Designing a nanobody against ORF066

Target, ORF066: MTPEQTNALTLIYYYLRQEAADDYETYEHATIKKDGNVEMIEISREQHLEEAMKWAVQEIEKQFKLVPEPNKPTIERN

Starting nanobody, numbered sequentially along the chain: QVQLQESGGGLVQAGGSLRLSCAASGRNVILYSMGWFRQAPGKEREFVATVSAIGGSIVYADFVKGRFTLSRDNAKNMVYLQMNSLKPEDTAVYYCGAAKFTNTATGKWFAVYWGQGTQVTVSS

Predicted complex (target, then binder):
Amino acid sequence: MTPEQTNALTLIYYYLRQEAADDYETYEHATIKKDGNVEMIEISREQHLEEAMKWAVQEIEKQFKLVPEPNKPTIERN
Amino acid sequence: QVQLQESGGGLVQAGGSLRLSCAASGRNVILYSMGWFRQAPGKEREFVATVSAIGGSIVYADFVKGRFTLSRDNAKNMVYLQMNSLKPEDTAVYYCGAAKFTNTATGKWFAVYWGQGTQVTVSS
């Protein structure tokens, strides 16, 4: 692993650890639109955690140059 | 759990300079993406300059055109905005913002905290 990859994993780990430990019910999110204006919304913890997981997957893929799984994941139970 | 305090605003003549400071405190603030935003009366808040925690990438709004420089001092938990060649249209309240994580491709900032703002007034 490169130092950059190690640093990225460390940051992703700490962010996710923080999210798992937080007990807020709602979060404020912001979007910087193409015109530069900021749109702000309040979202639930459930939706916030979903965005945090999406963010973490995207950062791992970017830092390690992974490709998404083809089509959709297959989950098998035994 | 993050607190942000802006300073350095004031009245300045067109062509002048100001340096804004944002002091961050709280748990793990070094891990936050941070930035400067501004809001003029009757307008929506707009981004000015941002720095990501991962990779340290800096992005400026198009209207900045090299006039402003963002810097971050992690040892002091400070973010600075050096504003040069100020114009009357730069008059606004400038806010420091921080987010636990960001998606630069979509412009999304998650779990955002704001300071109270510092007034910048540029006279013609």

All structures and binding effects described here are computational predictions, not measurements.

1. Problem: What do K100R and F101Y do in the binder's CDR3? Solution: Together they are predicted to stabilize the complex. R100 keeps lysine's salt bridges with target E19 and D22, adding packing on Q18 and a backbone hydrogen bond to Y15. Y101 retains target Y15, A52 and W55 but loses E19, H48 and E51. Neither mutation can be credited alone, and both enter the working design.

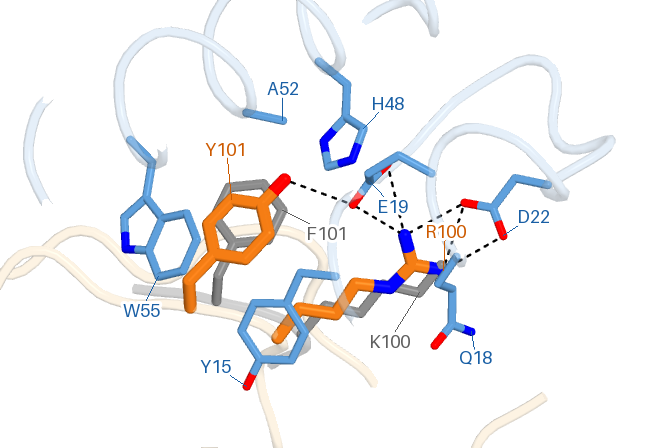
K100R and F101Y near target Y15, E19, D22 and W55, with old side chains gray, new ones orange and target residues blue. In every panel, a dashed line is a polar contact in that particular model; the description keeps to bonds found in a majority of the models.

2. Problem: How does Y101Q compare? Solution: It is predicted to be tolerated. Glutamine gives up target A52 but still lies against Y15 and W55, suggesting that a ring is not essential in this design. Y101 stays.

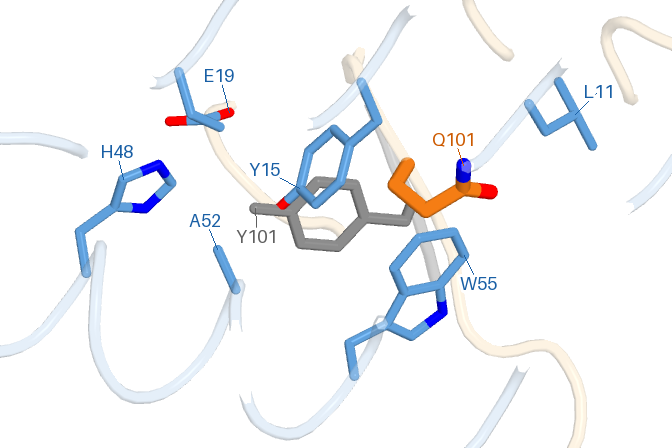
Y101Q with target Y15, A52 and W55.

3. Problem: What follows from A111Y in CDR3? Solution: The modelled interface deteriorates. Tyrosine keeps alanine's backbone bond to target E28 and reaches Y24, Y27 and H48, but binder R45, K108 and W114 lose contacts. The ring may be accommodated at its neighbors' expense, and it is not kept.

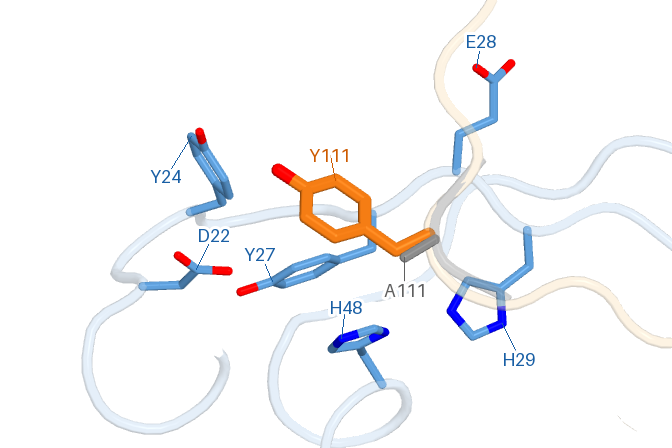
A111Y with target Y24, Y27, E28 and H48.

4. Problem: What does F110I do in CDR3? Solution: Predicted binding is about the same. Phenylalanine touches target H29 and E51, while isoleucine reaches only H29, so a smaller hydrophobic group seems adequate here. F110 remains.

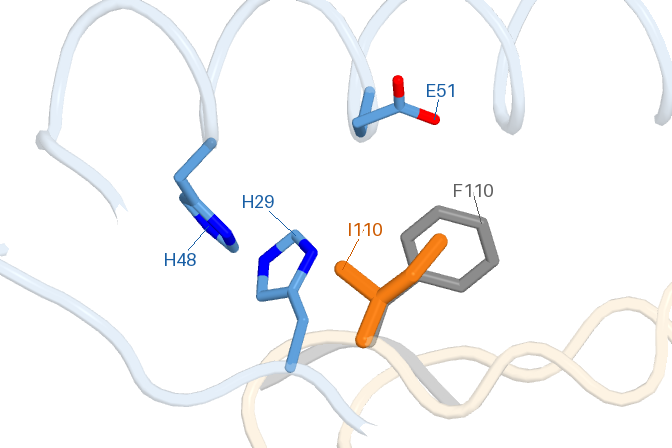
F110I with target H29 and E51.

5. Problem: How does L31Y fare in CDR1? Solution: It is predicted to be neutral. Tyrosine keeps leucine's packing on target Y14 and backbone bond to Y15, but no longer packs on Y15. New contacts from binder A53 and I54 to the same helix may compensate. Leucine is retained.

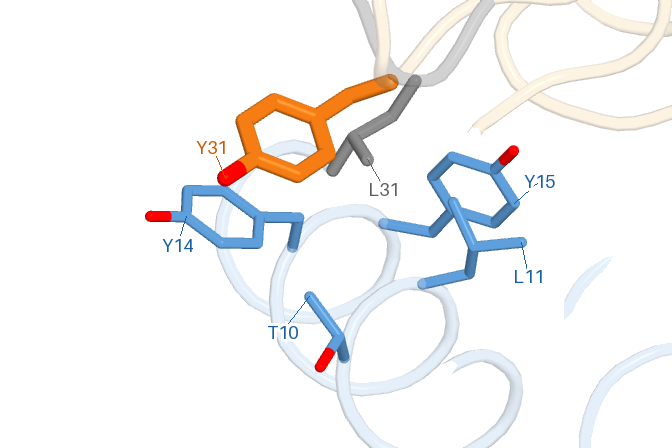
L31Y with target Y14 and Y15.

6. Problem: What is the effect of G107I in CDR3? Solution: The mutation is predicted to diminish binding. The backbone bond to target I32 survives and isoleucine adds packing there, while binder R45 loses target M40. The loop may prefer glycine's conformational freedom, and G107 stays.

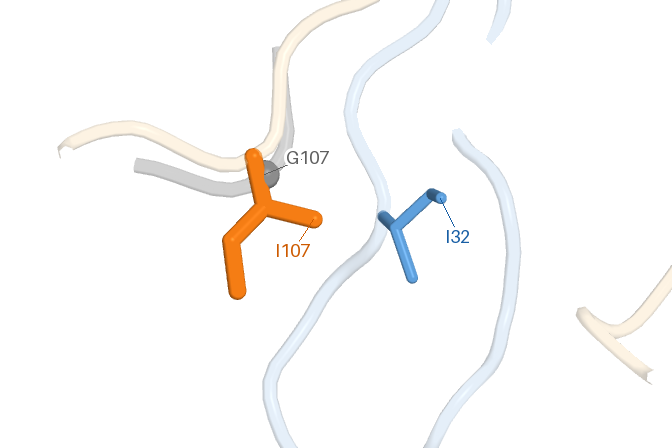
G107I with target I32.

7. Problem: What about L31F? Solution: The modelled interface is essentially as good as before. Phenylalanine keeps target Y14 and the backbone bond to Y15, trading packing on Y15 for T10 and L11. This helix face seems to accept several large hydrophobic groups. The working design is unchanged.

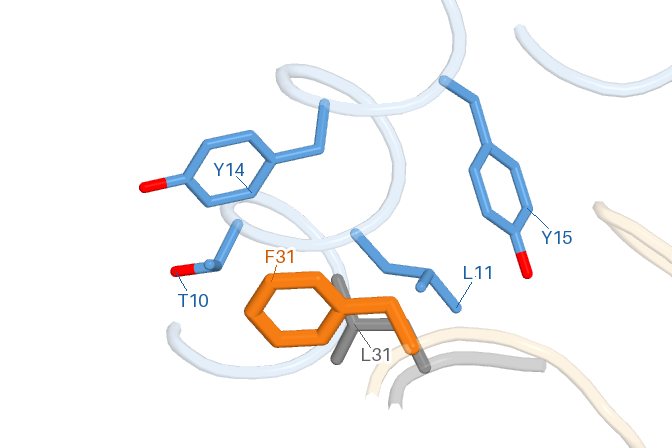
L31F with target T10, L11, Y14 and Y15.

8. Problem: How do Y101F and A111L act together? Solution: They are predicted to destabilize the complex. F101 adds target H48 and E51 to tyrosine's contacts, and L111 adds Y27 while keeping the E28 backbone bond. These gains do not explain the decline, and both mutations are dropped.

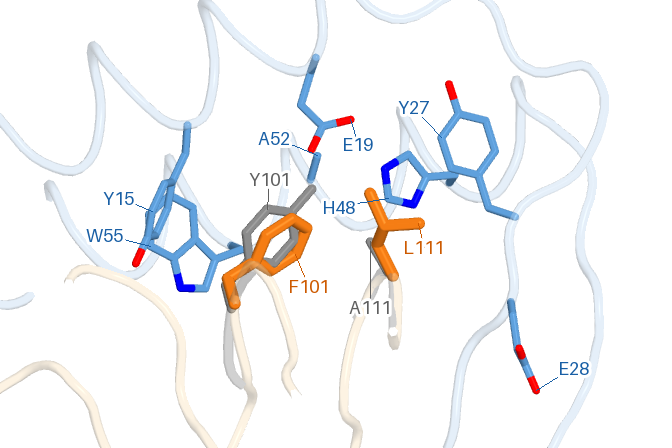
Y101F and A111L with target Y15, Y27, H48 and W55.

9. Problem: What happens with F110Y and A111P? Solution: The pair is predicted to boost binding greatly. Y110 keeps target H29 and E51 and adds a hydrogen bond to the E51 backbone. Proline, lacking an amide hydrogen, gives up alanine's bond to target E28 but packs on Y27 and H48, and may stiffen the loop. This round cannot separate the two mutations, and both join the working design.

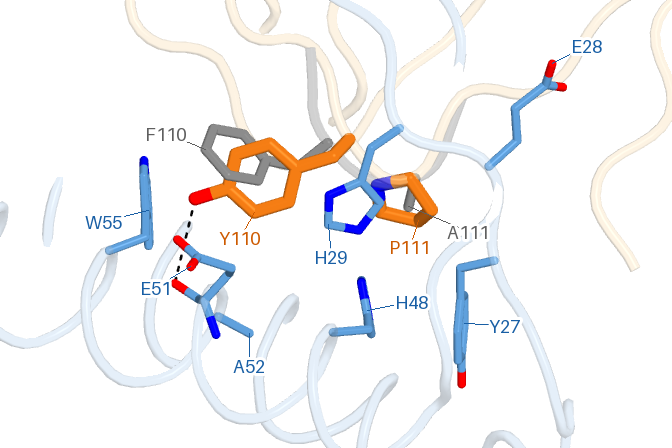
F110Y and A111P with target Y27, H29, H48 and E51.

10. Problem: How does I54M fare in CDR2? Solution: It is predicted to be tolerated. Methionine covers target N7, T10 and L11 just as isoleucine does, so either hydrophobic shape appears to serve. I54 stays.

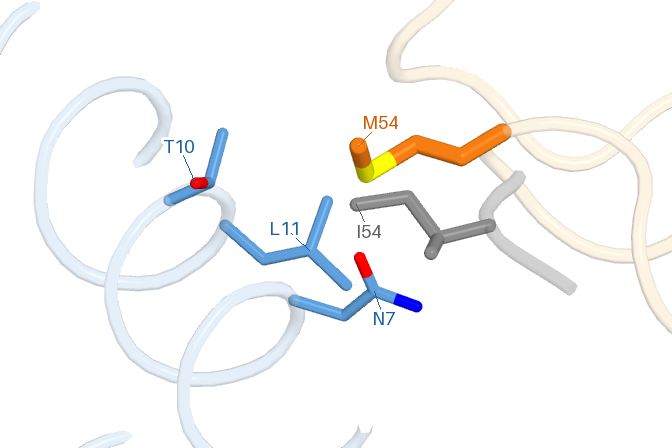
I54M with target N7, T10 and L11.

11. Problem: What does Y101F do by itself? Solution: The modelled interface deteriorates sharply. In the working design, Y101 now hydrogen-bonds to target E19. Phenylalanine loses that bond and the H48 contact, though it keeps packing on Y15, E19, A52 and W55. A polar tip probably suits this site, which also fits the earlier tolerance of glutamine. Tyrosine is retained.

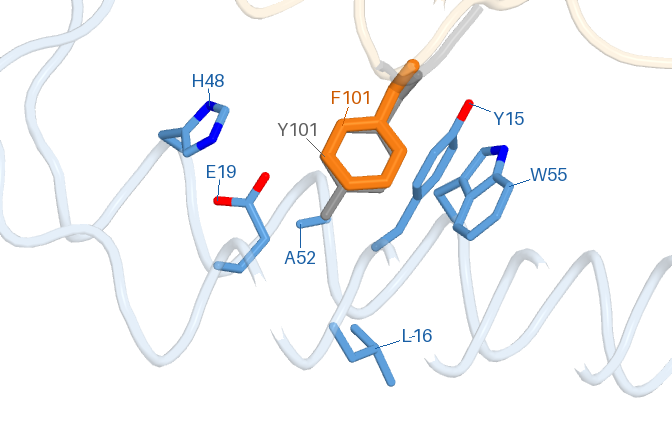
Y101F with target Y15, E19, H48 and W55.

12. Problem: What comes of Y32R in CDR1 with V112Q in CDR3? Solution: They are predicted to be severely damaging. Binder Y32 only grazes target Y15 and Q18, whereas V112 pairs with the E28 backbone and packs along E28, H29 and A30. The variant has no reliable modelled position, so its contacts cannot show which mutation is responsible. Neither is kept.

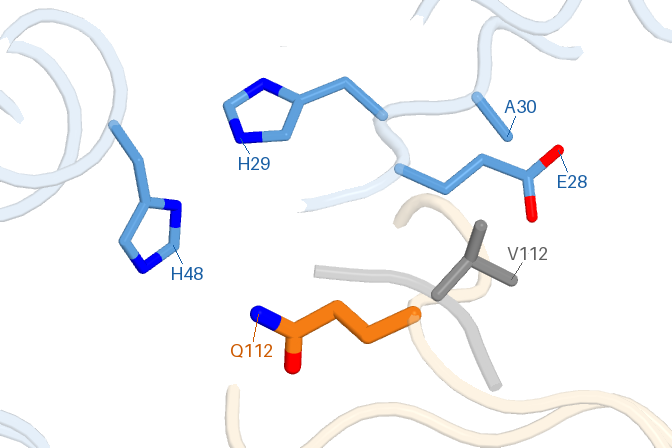
V112Q overlaid on the earlier design's pose, with target E28, H29 and A30.

13. Problem: How do G107P and P111F fare? Solution: Predicted binding falls steeply. No dependable binding arrangement emerges. Proline at 107 might disturb glycine's backbone pairing with target I32, and phenylalanine at 111 might fit poorly where proline meets Y27 and H48. Both are discarded.

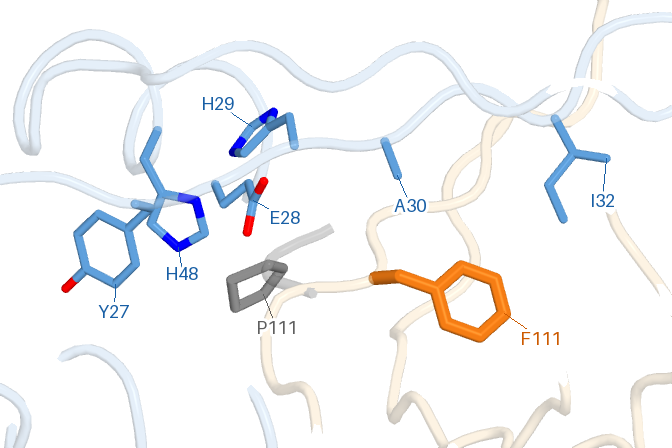
P111F overlaid on the earlier design's pose, with target Y27 and H48.

14. Problem: What results from W109G and P111A? Solution: They are predicted to destabilize the complex greatly. G109 keeps the backbone bond to target A30 but lacks tryptophan's packing on I32. A111 regains the bond to target E28 but leaves Y27 and H48. Lost packing and a looser loop could both contribute, and the working design stands.

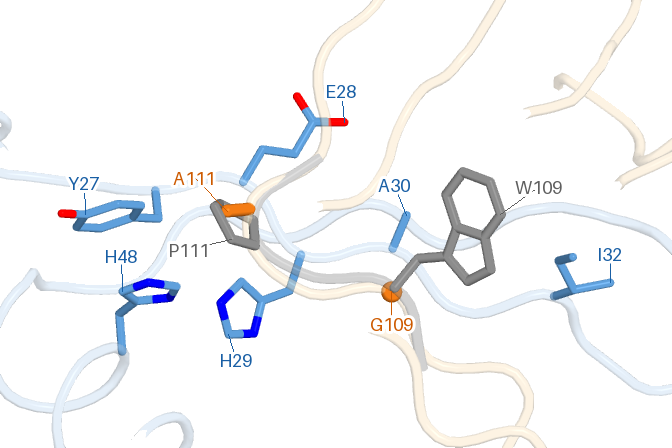
W109G and P111A with target Y27, A30, I32 and H48.

15. Problem: What do L31D and K108N do? Solution: The pair is predicted to diminish binding. N108 hydrogen-bonds to target T31, which lysine scarcely touches. D31 keeps target L11 and the Y15 backbone bond but loses Y14, while binder I54 loses N7 and L11. A charge may suit this hydrophobic patch poorly, though its effect is not isolated. Neither mutation is adopted.

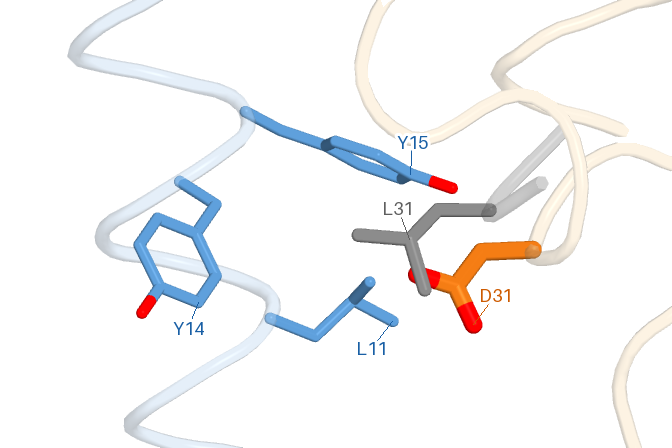
L31D with target L11, Y14 and Y15.

16. Problem: What is the effect of K108I alone? Solution: It is predicted to be highly damaging. The variant cannot be placed on the target with confidence, and lysine's faint contact with target A30 and T31 does not explain why. This position may need a polar residue, and K108 stays.

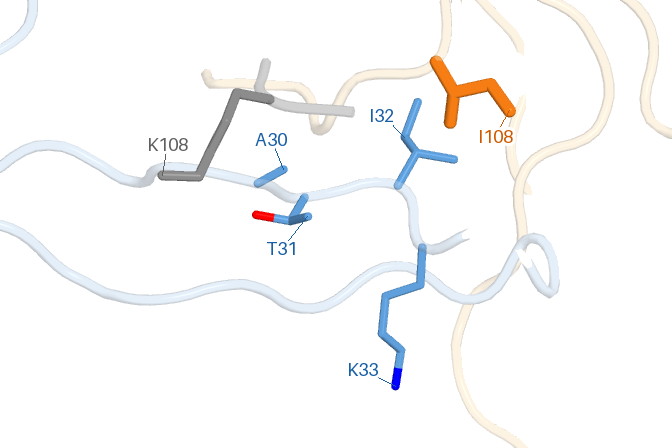
K108I overlaid on the earlier design's pose, with target A30 and T31.

17. Problem: How does Y110F compare? Solution: The modelled interface improves. Phenylalanine forfeits the hydrogen bond to the target E51 backbone but packs on H48 and A52 as well as H29 and E51, perhaps seating better without the hydroxyl. F110 enters the working design. That design now differs from the one after round 1 only by A111P, which points to proline as the source of round 9's predicted gain.

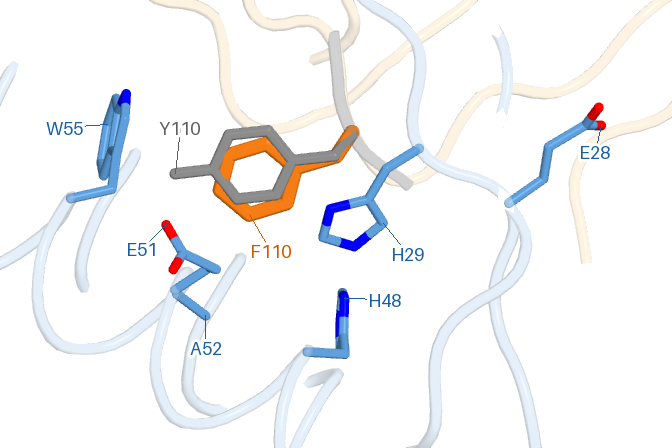
Y110F with target H29, H48, E51 and A52.

18. Problem: What follows from P111Y and V112L? Solution: Binding is predicted to diminish markedly. Y111 keeps target Y27 and H48, adding Y24 and a backbone bond to E28. L112 keeps its own backbone bond but loses valine's packing on target E28 and A30, and binder Y101 loses E19. The bulkier pair may shift the loop, and it is set aside.

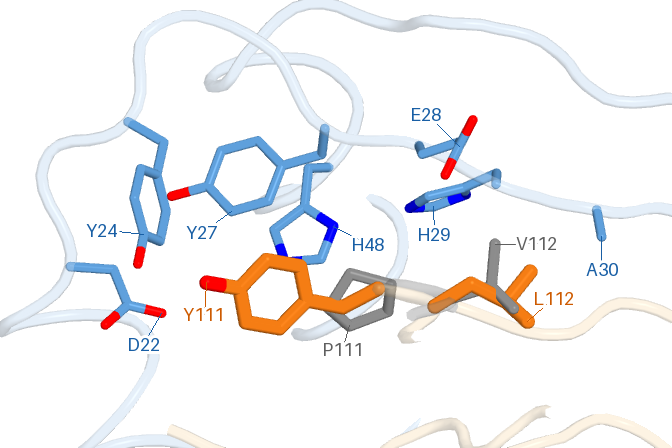
P111Y and V112L with target Y24, Y27, E28 and A30.

19. Problem: What do T102V and P111G do? Solution: The modelled interface deteriorates substantially. V102 preserves threonine's backbone bond to target W55. G111 bonds to the target E28 backbone but loses Y27 and H48, and binder F110 and V112 also lose packing. Removing proline is a plausible cause, although T102V may contribute. Neither is carried forward.

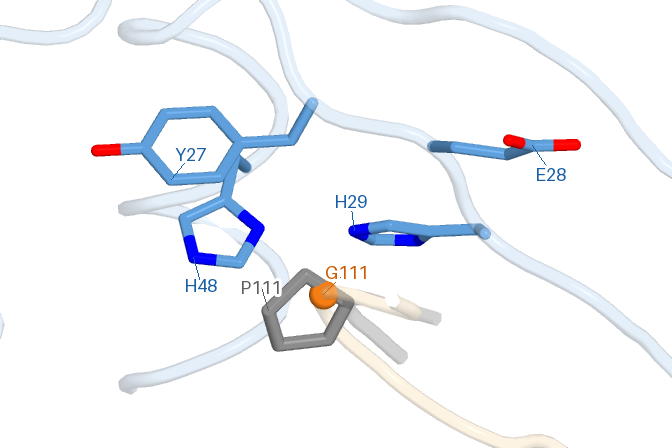
P111G with target Y27, E28 and H48.

The best design comes from round 17. It carries K100R, F101Y and A111P, and is predicted to bind far better than the starting nanobody.

Final sequence: QVQLQESGGGLVQAGGSLRLSCAASGRNVILYSMGWFRQAPGKEREFVATVSAIGGSIVYADFVKGRFTLSRDNAKNMVYLQMNSLKPEDTAVYYCGAARYTNTATGKWFPVYWGQGTQVTVSS

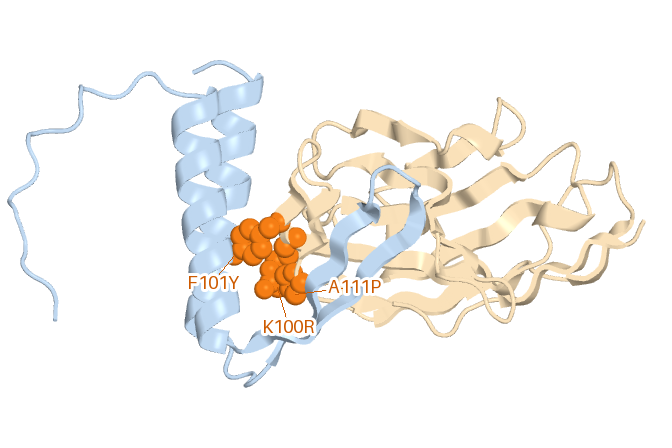
The final complex, with the target pale blue, the binder pale orange and side chains that differ from the start as orange spheres.

The predictions favor a binder whose CDR3 pairs with the target's strand while packing against its helices. Binder G107, W109 and V112 make backbone bonds to target I32, A30 and E28. Framework F37, E44, R45, F47 and W114 hold the target from I32 to M40, though they are untested here.

The preferred side chains are a compact, rigid proline at 111 against target Y27 and H48, a hydrophobic phenylalanine at 110, and tyrosine at 101 with its hydroxyl reaching target E19. A positive charge at 100 complements target E19 and D22. Positions 31 and 54 accept several largely hydrophobic residues against the helix bearing target L11.

The predictions argue against tyrosine at 111, isoleucine at 107 or 108, and phenylalanine at 101. Replacing W109 or V112, or putting a charge at 31, also looks unfavorable, but that evidence comes only from paired mutations. Extra contacts alone do not ensure better predicted binding.